Side-chain swaps in a nanobody against a malonate decarboxylase acyl carrier protein

The starting design is a nanobody (VHH) modelled against the strands and an adjoining loop of the malonate decarboxylase acyl carrier protein from Burkholderiaceae. All structures and binding outcomes here are computed, and none is measured. Residues are numbered sequentially along each chain, not by an antibody scheme.

Target: MEQLGFSFDGLASSDRGIYAIAGVVASGDLEILIERKALDGRCEVAINTSIHGFETTWRAVMQRFVTNRPLADTRVTVNDSGATPAIVSLRLAQAAQSLDEESR

Starting design: EVQLVESGGGLVQPGGSLRLSCVGSGRDYNMNIDGWYRQAPGQEPEFLARIFNPESTTYADSVKGRFTISRDLAKSTVYLQMDYLKPEDTAVYYCNAYIFISFKDAWGQGTQVTVSS

The two are predicted to dock like this:
């Protein structure tokens, strides 16, 4: 397993204590948790992946995900067992959508 | 089970320096996301610094330029070098590690830092 961490600037968000987990895809297991943490306005990303050598790809995928989302003081955790970057991006969007729906 | 043990706190004069150490142990402790927080009496815990595998660091604005997080992988130790200390830095300092397999933070017991003439 390769374990990666990133930190991004995040936009201010409402403080609602939201959790979301996205499930398994056909090519492997993928789990996503989004939770509020005291991070001085930043978004922290923790990735546990079975695939090595994709740090640059993960950074790009997560940068696109965090851009223009209200993820200040938020940790995004990804447990990946071989999902493609496209599947990861889809699951991240689903998790973010679940947060928006819970905020309604 | 992950255990974190802080040391290096104490009394120091304004403008002085301290180096805190956090020694980690446990099968699930991999030193991939480690950090420091502090808490003064009656206040919420305040994020200070994070170090990520392989080499990136982030700092809270309140300590950027004065505090430096580093690590020694061979000793399973994370450090916080604190320079130009001010009375407002007085707090209990906690080290922290994110434990991927359990989706949980591990915390040390805290070490007191007091900055006073």
């Amino acid at each position: 397993m390769e374990q990666l961490g990133f930190s991004f600037d995040g936009l201010a968000s409402s403080d609602r204590g939201i959790y979301a987990i996205a499930g398994v895809v056909a090519s492997g297991d993928l789990e996503i948790l989004i939770e509020r943490k005291a991070l001085d306005g930043r978004c922290e990303v923790a990735i546990n992946t079975s695939i090595h050598g994709f740090e640059t790809t993960w950074r790009a995928v997560m940068q696109r995900f965090v851009t223009n989302r209200p993820l200040a003081d938020t940790r995004v955790t990804v447990n990946d067992s071989g999902a493609t970057p496209a599947i990861v991006s889809l699951r991240l969007a689903q998790a973010a959508q679940s947060l928006d729906e819970e905020s309604r | 089970e992950v255990q974190l043990v802080e040391s290096g706190g104490g009394l120091v004069q304004p403008g002085g320096s301290l180096r805190l150490s956090c020694v980690g142990s446990g099968r699930d402790y991999n030193m991939n996301i480690d950090g420091w927080y502090r808490q003064a009496p009656g206040q919420e815990p305040e994020f200070l610094a994070r170090i990520f595998n392989p080499e990136s660091t982030t700092y809270a604005d309140s300590v950027k330029g004065r505090f430096t997080i580093s690590r020694d992988l061979a000793k399973s130790t994370v450090y916080l070098q604190m320079d130009y200390l001010k009375p407002e830095d007085t707090a209990v300092y906690y080290c922290n590690a994110y434990i991927f397999i359990s989706f949980k933070d591990a915390w040390g017991q805290g070490t007191q830092v007091t900055v006073s003439s």

The binder's CDR1 lies by the target's N-terminal strand, where its Asn30 and Asn32 hydrogen-bond to target Gln3. From CDR2, Phe52 rests on that same strand and Arg50 forms a salt bridge with target Glu44. CDR3 spreads Tyr98, Phe100 and Phe103 over the strands, with Asp105 beside basic target residues. The binder's framework, including Tyr37 and Phe47, meets the target loop from Ala38 to Asp40. Each variant is built on, and compared with, the best design so far, called the incumbent.

The first variant carries F103M in CDR3, where the phenylalanine lies against target Leu33, Thr77 and Asn79. With this swap, affinity for the target is predicted to rise. The methionine keeps Leu33 and Thr77 but loses Asn79 in this structure. A flexible hydrophobic chain may fit the patch more easily than a rigid ring, though the contacts alone do not explain the gain. F103M is carried forward.

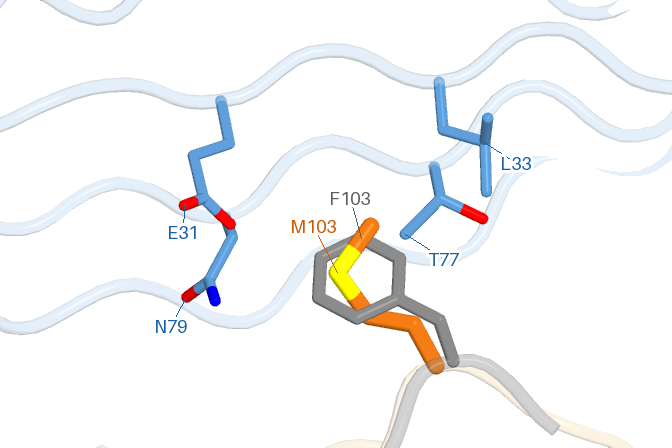
F103M beside target Glu31, Leu33, Thr77 and Asn79, with the old side chain gray, the new one orange and target residues blue. Only one of the repeated predictions is pictured each time, with dashes for its possible hydrogen bonds; a bond that most other predictions lack is treated as absent in the text.

The next variant pairs N32R in CDR1 with N53A in CDR2. Binder Asn32 hydrogen-bonds to the backbone of target Gln3, while binder Asn53 has no consistent target contact. For this pair, the model expects binding to fall sharply, and it finds no reliable docking arrangement. Arginine may be too long to reproduce the backbone bond, but an indirect effect of N53A cannot be excluded.

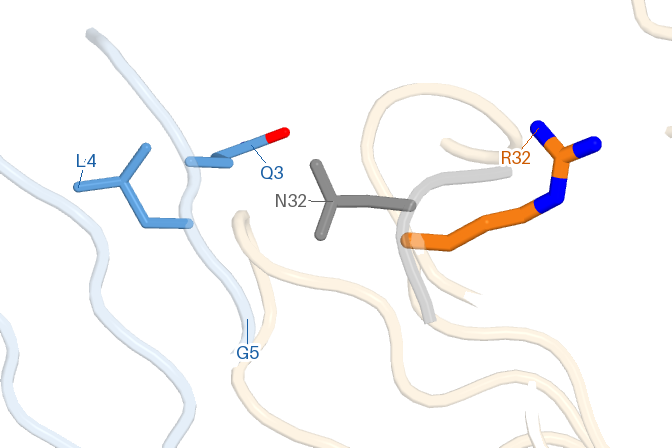
N32R, overlaid on the earlier design's pose, with target Gln3, Leu4 and Gly5.

Y98R replaces a CDR3 tyrosine that lies on target Ala46 and Arg75 and hydrogen-bonds to target Thr77. This variant's predicted affinity is far lower than the incumbent's, and its position on the target is uncertain. The swap removes a flat packing surface and would bring a positive charge near target Arg75, both plausibly unfavorable.

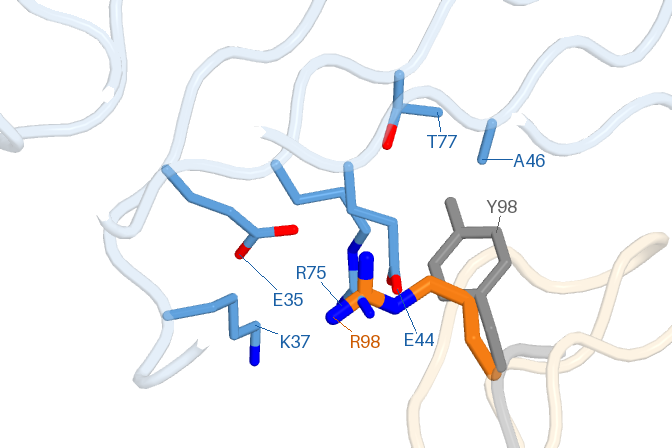
Y98R, overlaid on the earlier design's pose, with target Glu35, Lys37, Glu44, Ala46, Arg75 and Thr77.

F100L and D105N are made together in CDR3. Binder Phe100 covers target Gln3, Leu4, Ala46, Ile47 and Asn48, and binder Asp105 forms salt bridges with target Lys37 and Arg75. The model suggests that this variant should bind much less avidly than the incumbent, and it settles on no placement. Leucine offers less surface than the ring and asparagine lacks the charge, so either could be responsible.

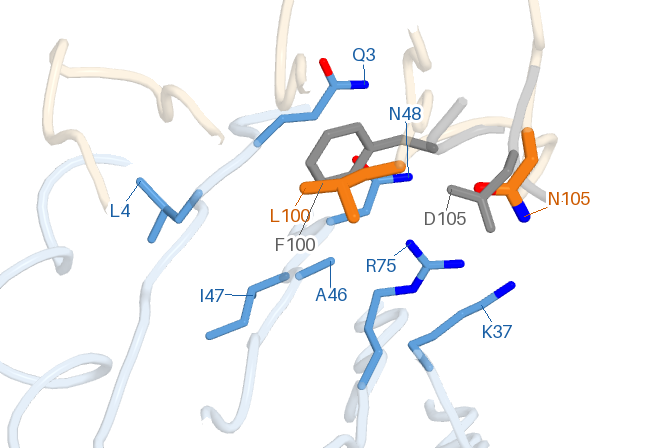
F100L and D105N, overlaid on the earlier design's pose, with target Gln3, Leu4, Lys37, Ala46, Ile47, Asn48 and Arg75.

Y98A reduces the binder tyrosine over target Ala46, Arg75 and Thr77 to a methyl group. Our model estimates that this greatly diminishes binding, with no dependable complex. Alanine adds neither charge nor bulk, so losing the tyrosine seems costly in itself, and charge repulsion need not be the whole explanation for Y98R.

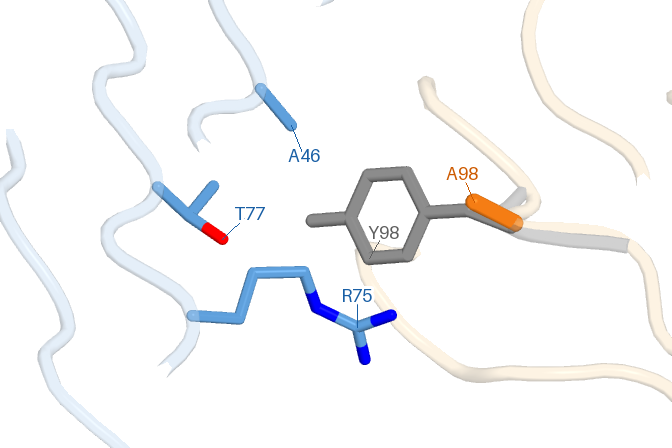
Y98A, overlaid on the earlier design's pose, with target Ala46, Arg75 and Thr77.

Another variant combines F52V with Y98H. Binder Phe52 spans target Gly5, Phe6, Ser7 and Glu44, while binder Tyr98 meets target Ala46, Arg75 and Thr77. Computed affinity decreases steeply, and the docking is unresolved. Valine probably covers too little of the strand, and histidine is a smaller, more polar ring than tyrosine, but their effects cannot be separated here.

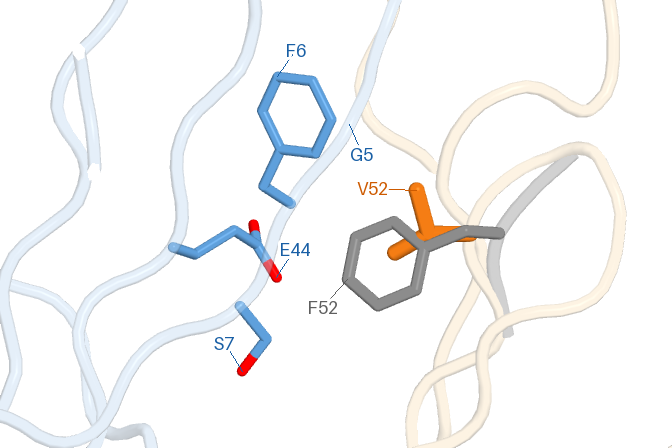
F52V, overlaid on the earlier design's pose, with target Gly5, Phe6, Ser7 and Glu44.

F100V and M103H alter the binder ring that reaches from target Gln3 to Asn48 and the binder methionine on target Leu33 and Thr77. Should the binder carry both, its affinity is expected to drop a long way. No trustworthy contacts emerge. The pair shrinks one hydrophobic side chain and makes another polar, either of which could loosen CDR3.

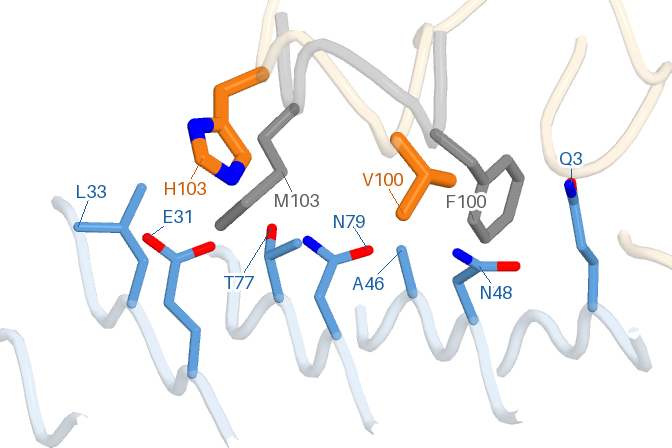
F100V and M103H with target Gln3, Glu31, Leu33, Ala46, Asn48, Thr77 and Asn79.

F100E and D105E put glutamate in place of the binder ring by target Ala46 and Ile47 and the binder aspartate paired with target Lys37 and Arg75. For these swaps, the model expects a large fall in binding and cannot place the binder with confidence. Burying a carboxylate on the uncharged patch is likely to be costly. D105E keeps its charge with a longer reach, and its own effect is unknown.

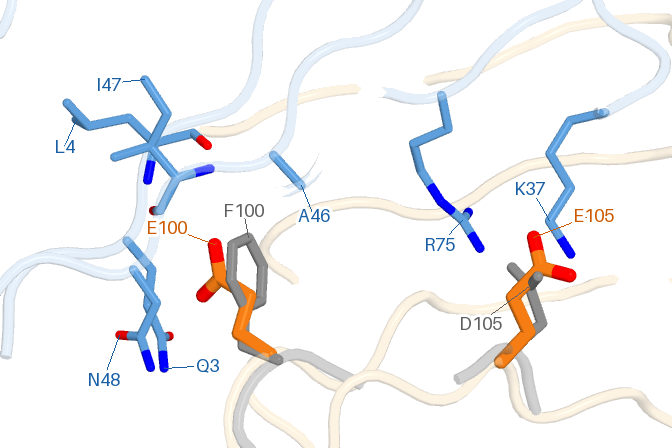
F100E and D105E, overlaid on the earlier design's pose, with target Gln3, Leu4, Lys37, Ala46, Ile47, Asn48 and Arg75.

N30W is tried with F100T. Binder Asn30 hydrogen-bonds to target Gln3, which binder Phe100 also touches at one end of its patch. Modelled affinity is much lower than the incumbent's, and the binding geometry is in doubt. Threonine is probably too small to stand in for the ring, although tryptophan could also disrupt the polar contact in CDR1.

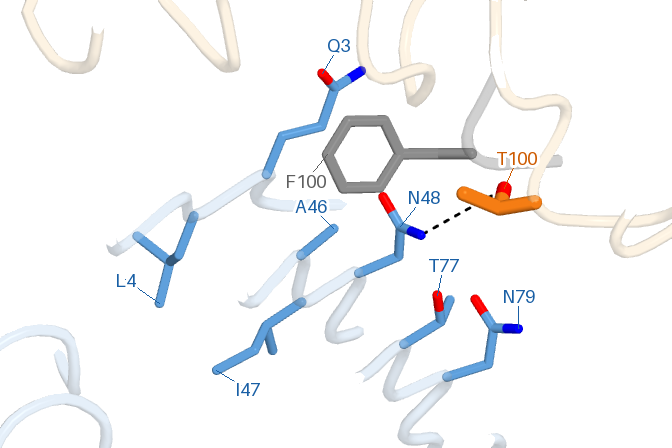
F100T with target Gln3, Leu4, Ala46, Ile47, Asn48, Thr77 and Asn79.

D105W changes only the binder aspartate that pairs with target Lys37 and Arg75. By prediction, this binder should hold the target far less avidly than the incumbent, and no clear pose appears. Tryptophan cannot form salt bridges and is much bulkier, so lost charge, crowding or both may account for the result.

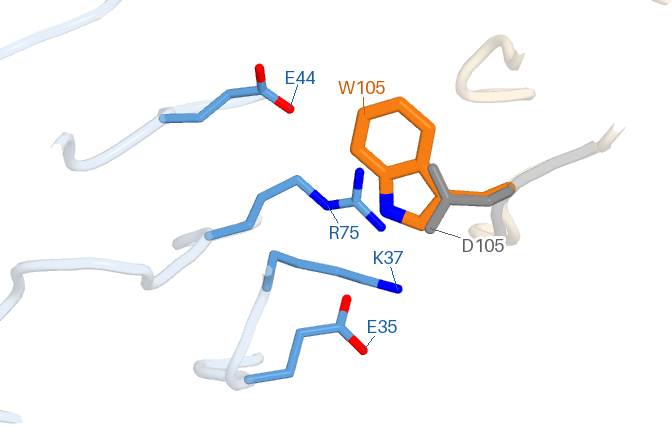
D105W, overlaid on the earlier design's pose, with target Glu35, Lys37, Glu44 and Arg75.

N30G and F52R replace the binder amide bonded to target Gln3 and the binder ring on target Gly5 to Ser7 and Glu44. Our model estimates that together they weaken binding severely, leaving the complex ill defined. Arginine might in principle pair with target Glu44, but any such benefit does not appear to offset the combined loss of ring and amide.

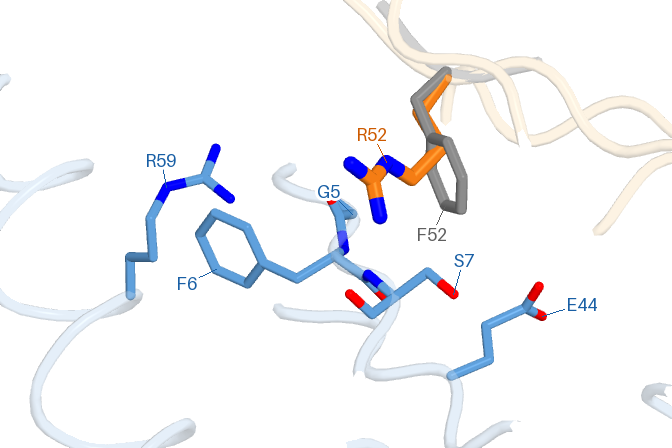
F52R, overlaid on the earlier design's pose, with target Gly5, Phe6, Ser7, Glu44 and Arg59.

F52T with D105T places threonine at both the CDR2 site over target Gly5 to Ser7 and the CDR3 site facing target Lys37 and Arg75. The variant's predicted affinity decreases greatly, with no credible docking. A short, neutral side chain presumably supplies neither the coverage nor the charge, though the blame cannot be divided.

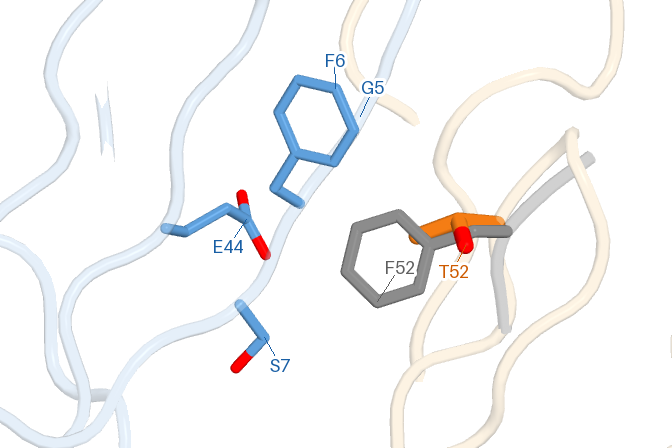
F52T, overlaid on the earlier design's pose, with target Gly5, Phe6, Ser7 and Glu44.

F52A with Y98H changes the binder's rings on the target's N-terminal strand and on target Ala46, Arg75 and Thr77. Should the binder carry this pair, the model expects its affinity to fall heavily. Its placement is again unreliable. Alanine would leave the strand largely uncovered, but histidine is never tested alone, so its share remains open.

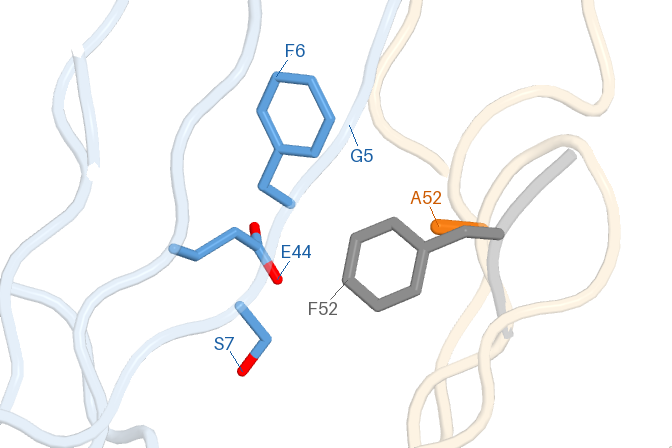
F52A, overlaid on the earlier design's pose, with target Gly5, Phe6, Ser7 and Glu44.

F52Y with Y98F adds a hydroxyl to the binder ring beside target Glu44 and removes one from the binder ring that hydrogen-bonds to target Thr77. For this pair, the model expects binding to rise. Binder Tyr52 keeps its packing on target Gly5, Phe6, Ser7 and Glu44 and gains a hydrogen bond to Glu44, which binder Ile33 now touches too. Binder Phe98 lies against target Ala46, Arg75 and Thr77 without the former hydrogen bond, suggesting that the ring matters more there than the hydroxyl. Neither swap can be credited alone, and both join F103M in the incumbent.

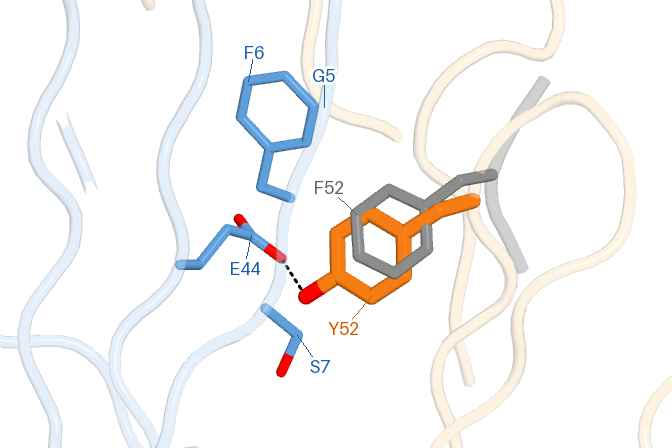
F52Y with target Gly5, Phe6, Ser7 and Glu44.

Y52V replaces the new binder tyrosine, which covers target Gly5 to Ser7 and bonds to target Glu44. Computed affinity is far lower than the incumbent's. The valine reaches only target Gly5, giving up Phe6, Ser7 and Glu44. This isolated swap supports the inference that a broad ring is needed here, since target Gly5 has no side chain to fill the space.

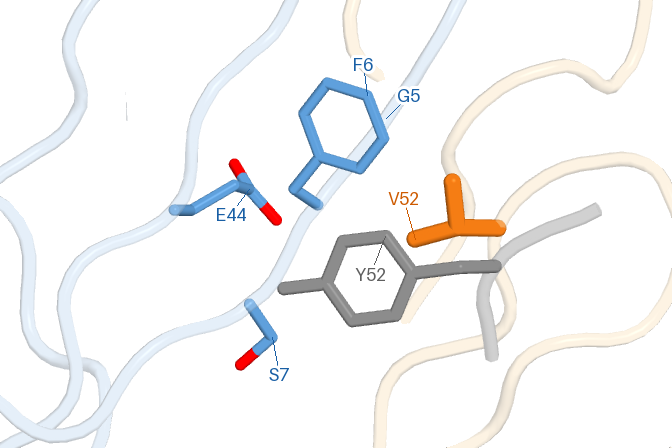
Y52V with target Gly5, Phe6, Ser7 and Glu44.

N32D converts the binder amide that hydrogen-bonds to the backbone of target Gln3 into a carboxylate. This variant is predicted to bind much less avidly than the incumbent, and no firm pose is found. Aspartate has nearly the same shape but is charged and cannot donate a side-chain hydrogen bond. Taken with N32R, this suggests that the site prefers a compact, neutral amide.

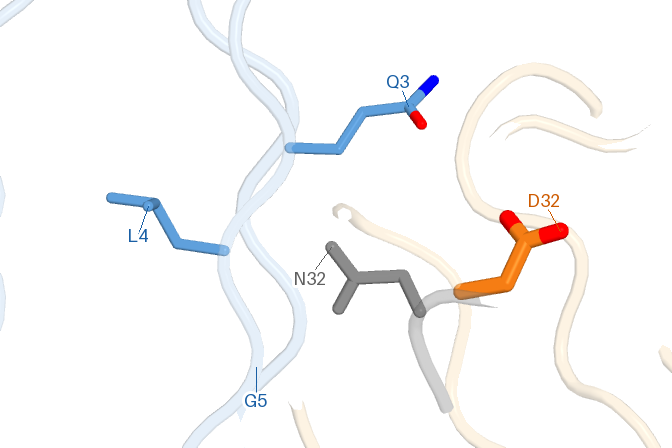
N32D, overlaid on the earlier design's pose, with target Gln3, Leu4 and Gly5.

The best design overall carries F52Y, Y98F and F103M. It is predicted to bind far better than the start, although its modelled interface is only moderately confident. In this complex, binder Met103 touches target Glu31 and Asn79 as well as Leu33 and Thr77.

Final design: EVQLVESGGGLVQPGGSLRLSCVGSGRDYNMNIDGWYRQAPGQEPEFLARIYNPESTTYADSVKGRFTISRDLAKSTVYLQMDYLKPEDTAVYYCNAFIFISMKDAWGQGTQVTVSS

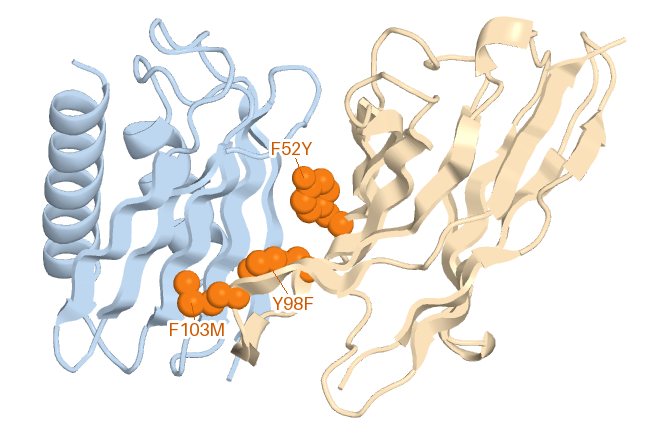
The whole final complex, with the target pale blue, the binder pale orange and side chains that differ from the start as orange spheres.

Against this target, the predictions favor aromatic rings laid across the strands, with polar contacts around them. The preferred binder has tyrosine at 52 to cover target Gly5 to Ser7 and bond to Glu44, phenylalanine at 98 over target Ala46, Arg75 and Thr77, and flexible methionine at 103 by target Leu33. Phenylalanine at 100, over target Ala46 to Asn48, also looks worth keeping, although it is only ever replaced alongside another swap.

The predictions likewise favor asparagine at binder position 32 for the backbone of target Gln3, and aspartate at 105 for target Lys37 and Arg75. The evidence for binder Asn30 is weaker, and binder Arg50 and the framework contacts are untested. They argue against small or charged replacements for the rings, a charge at 32, and a bulky neutral residue at 105.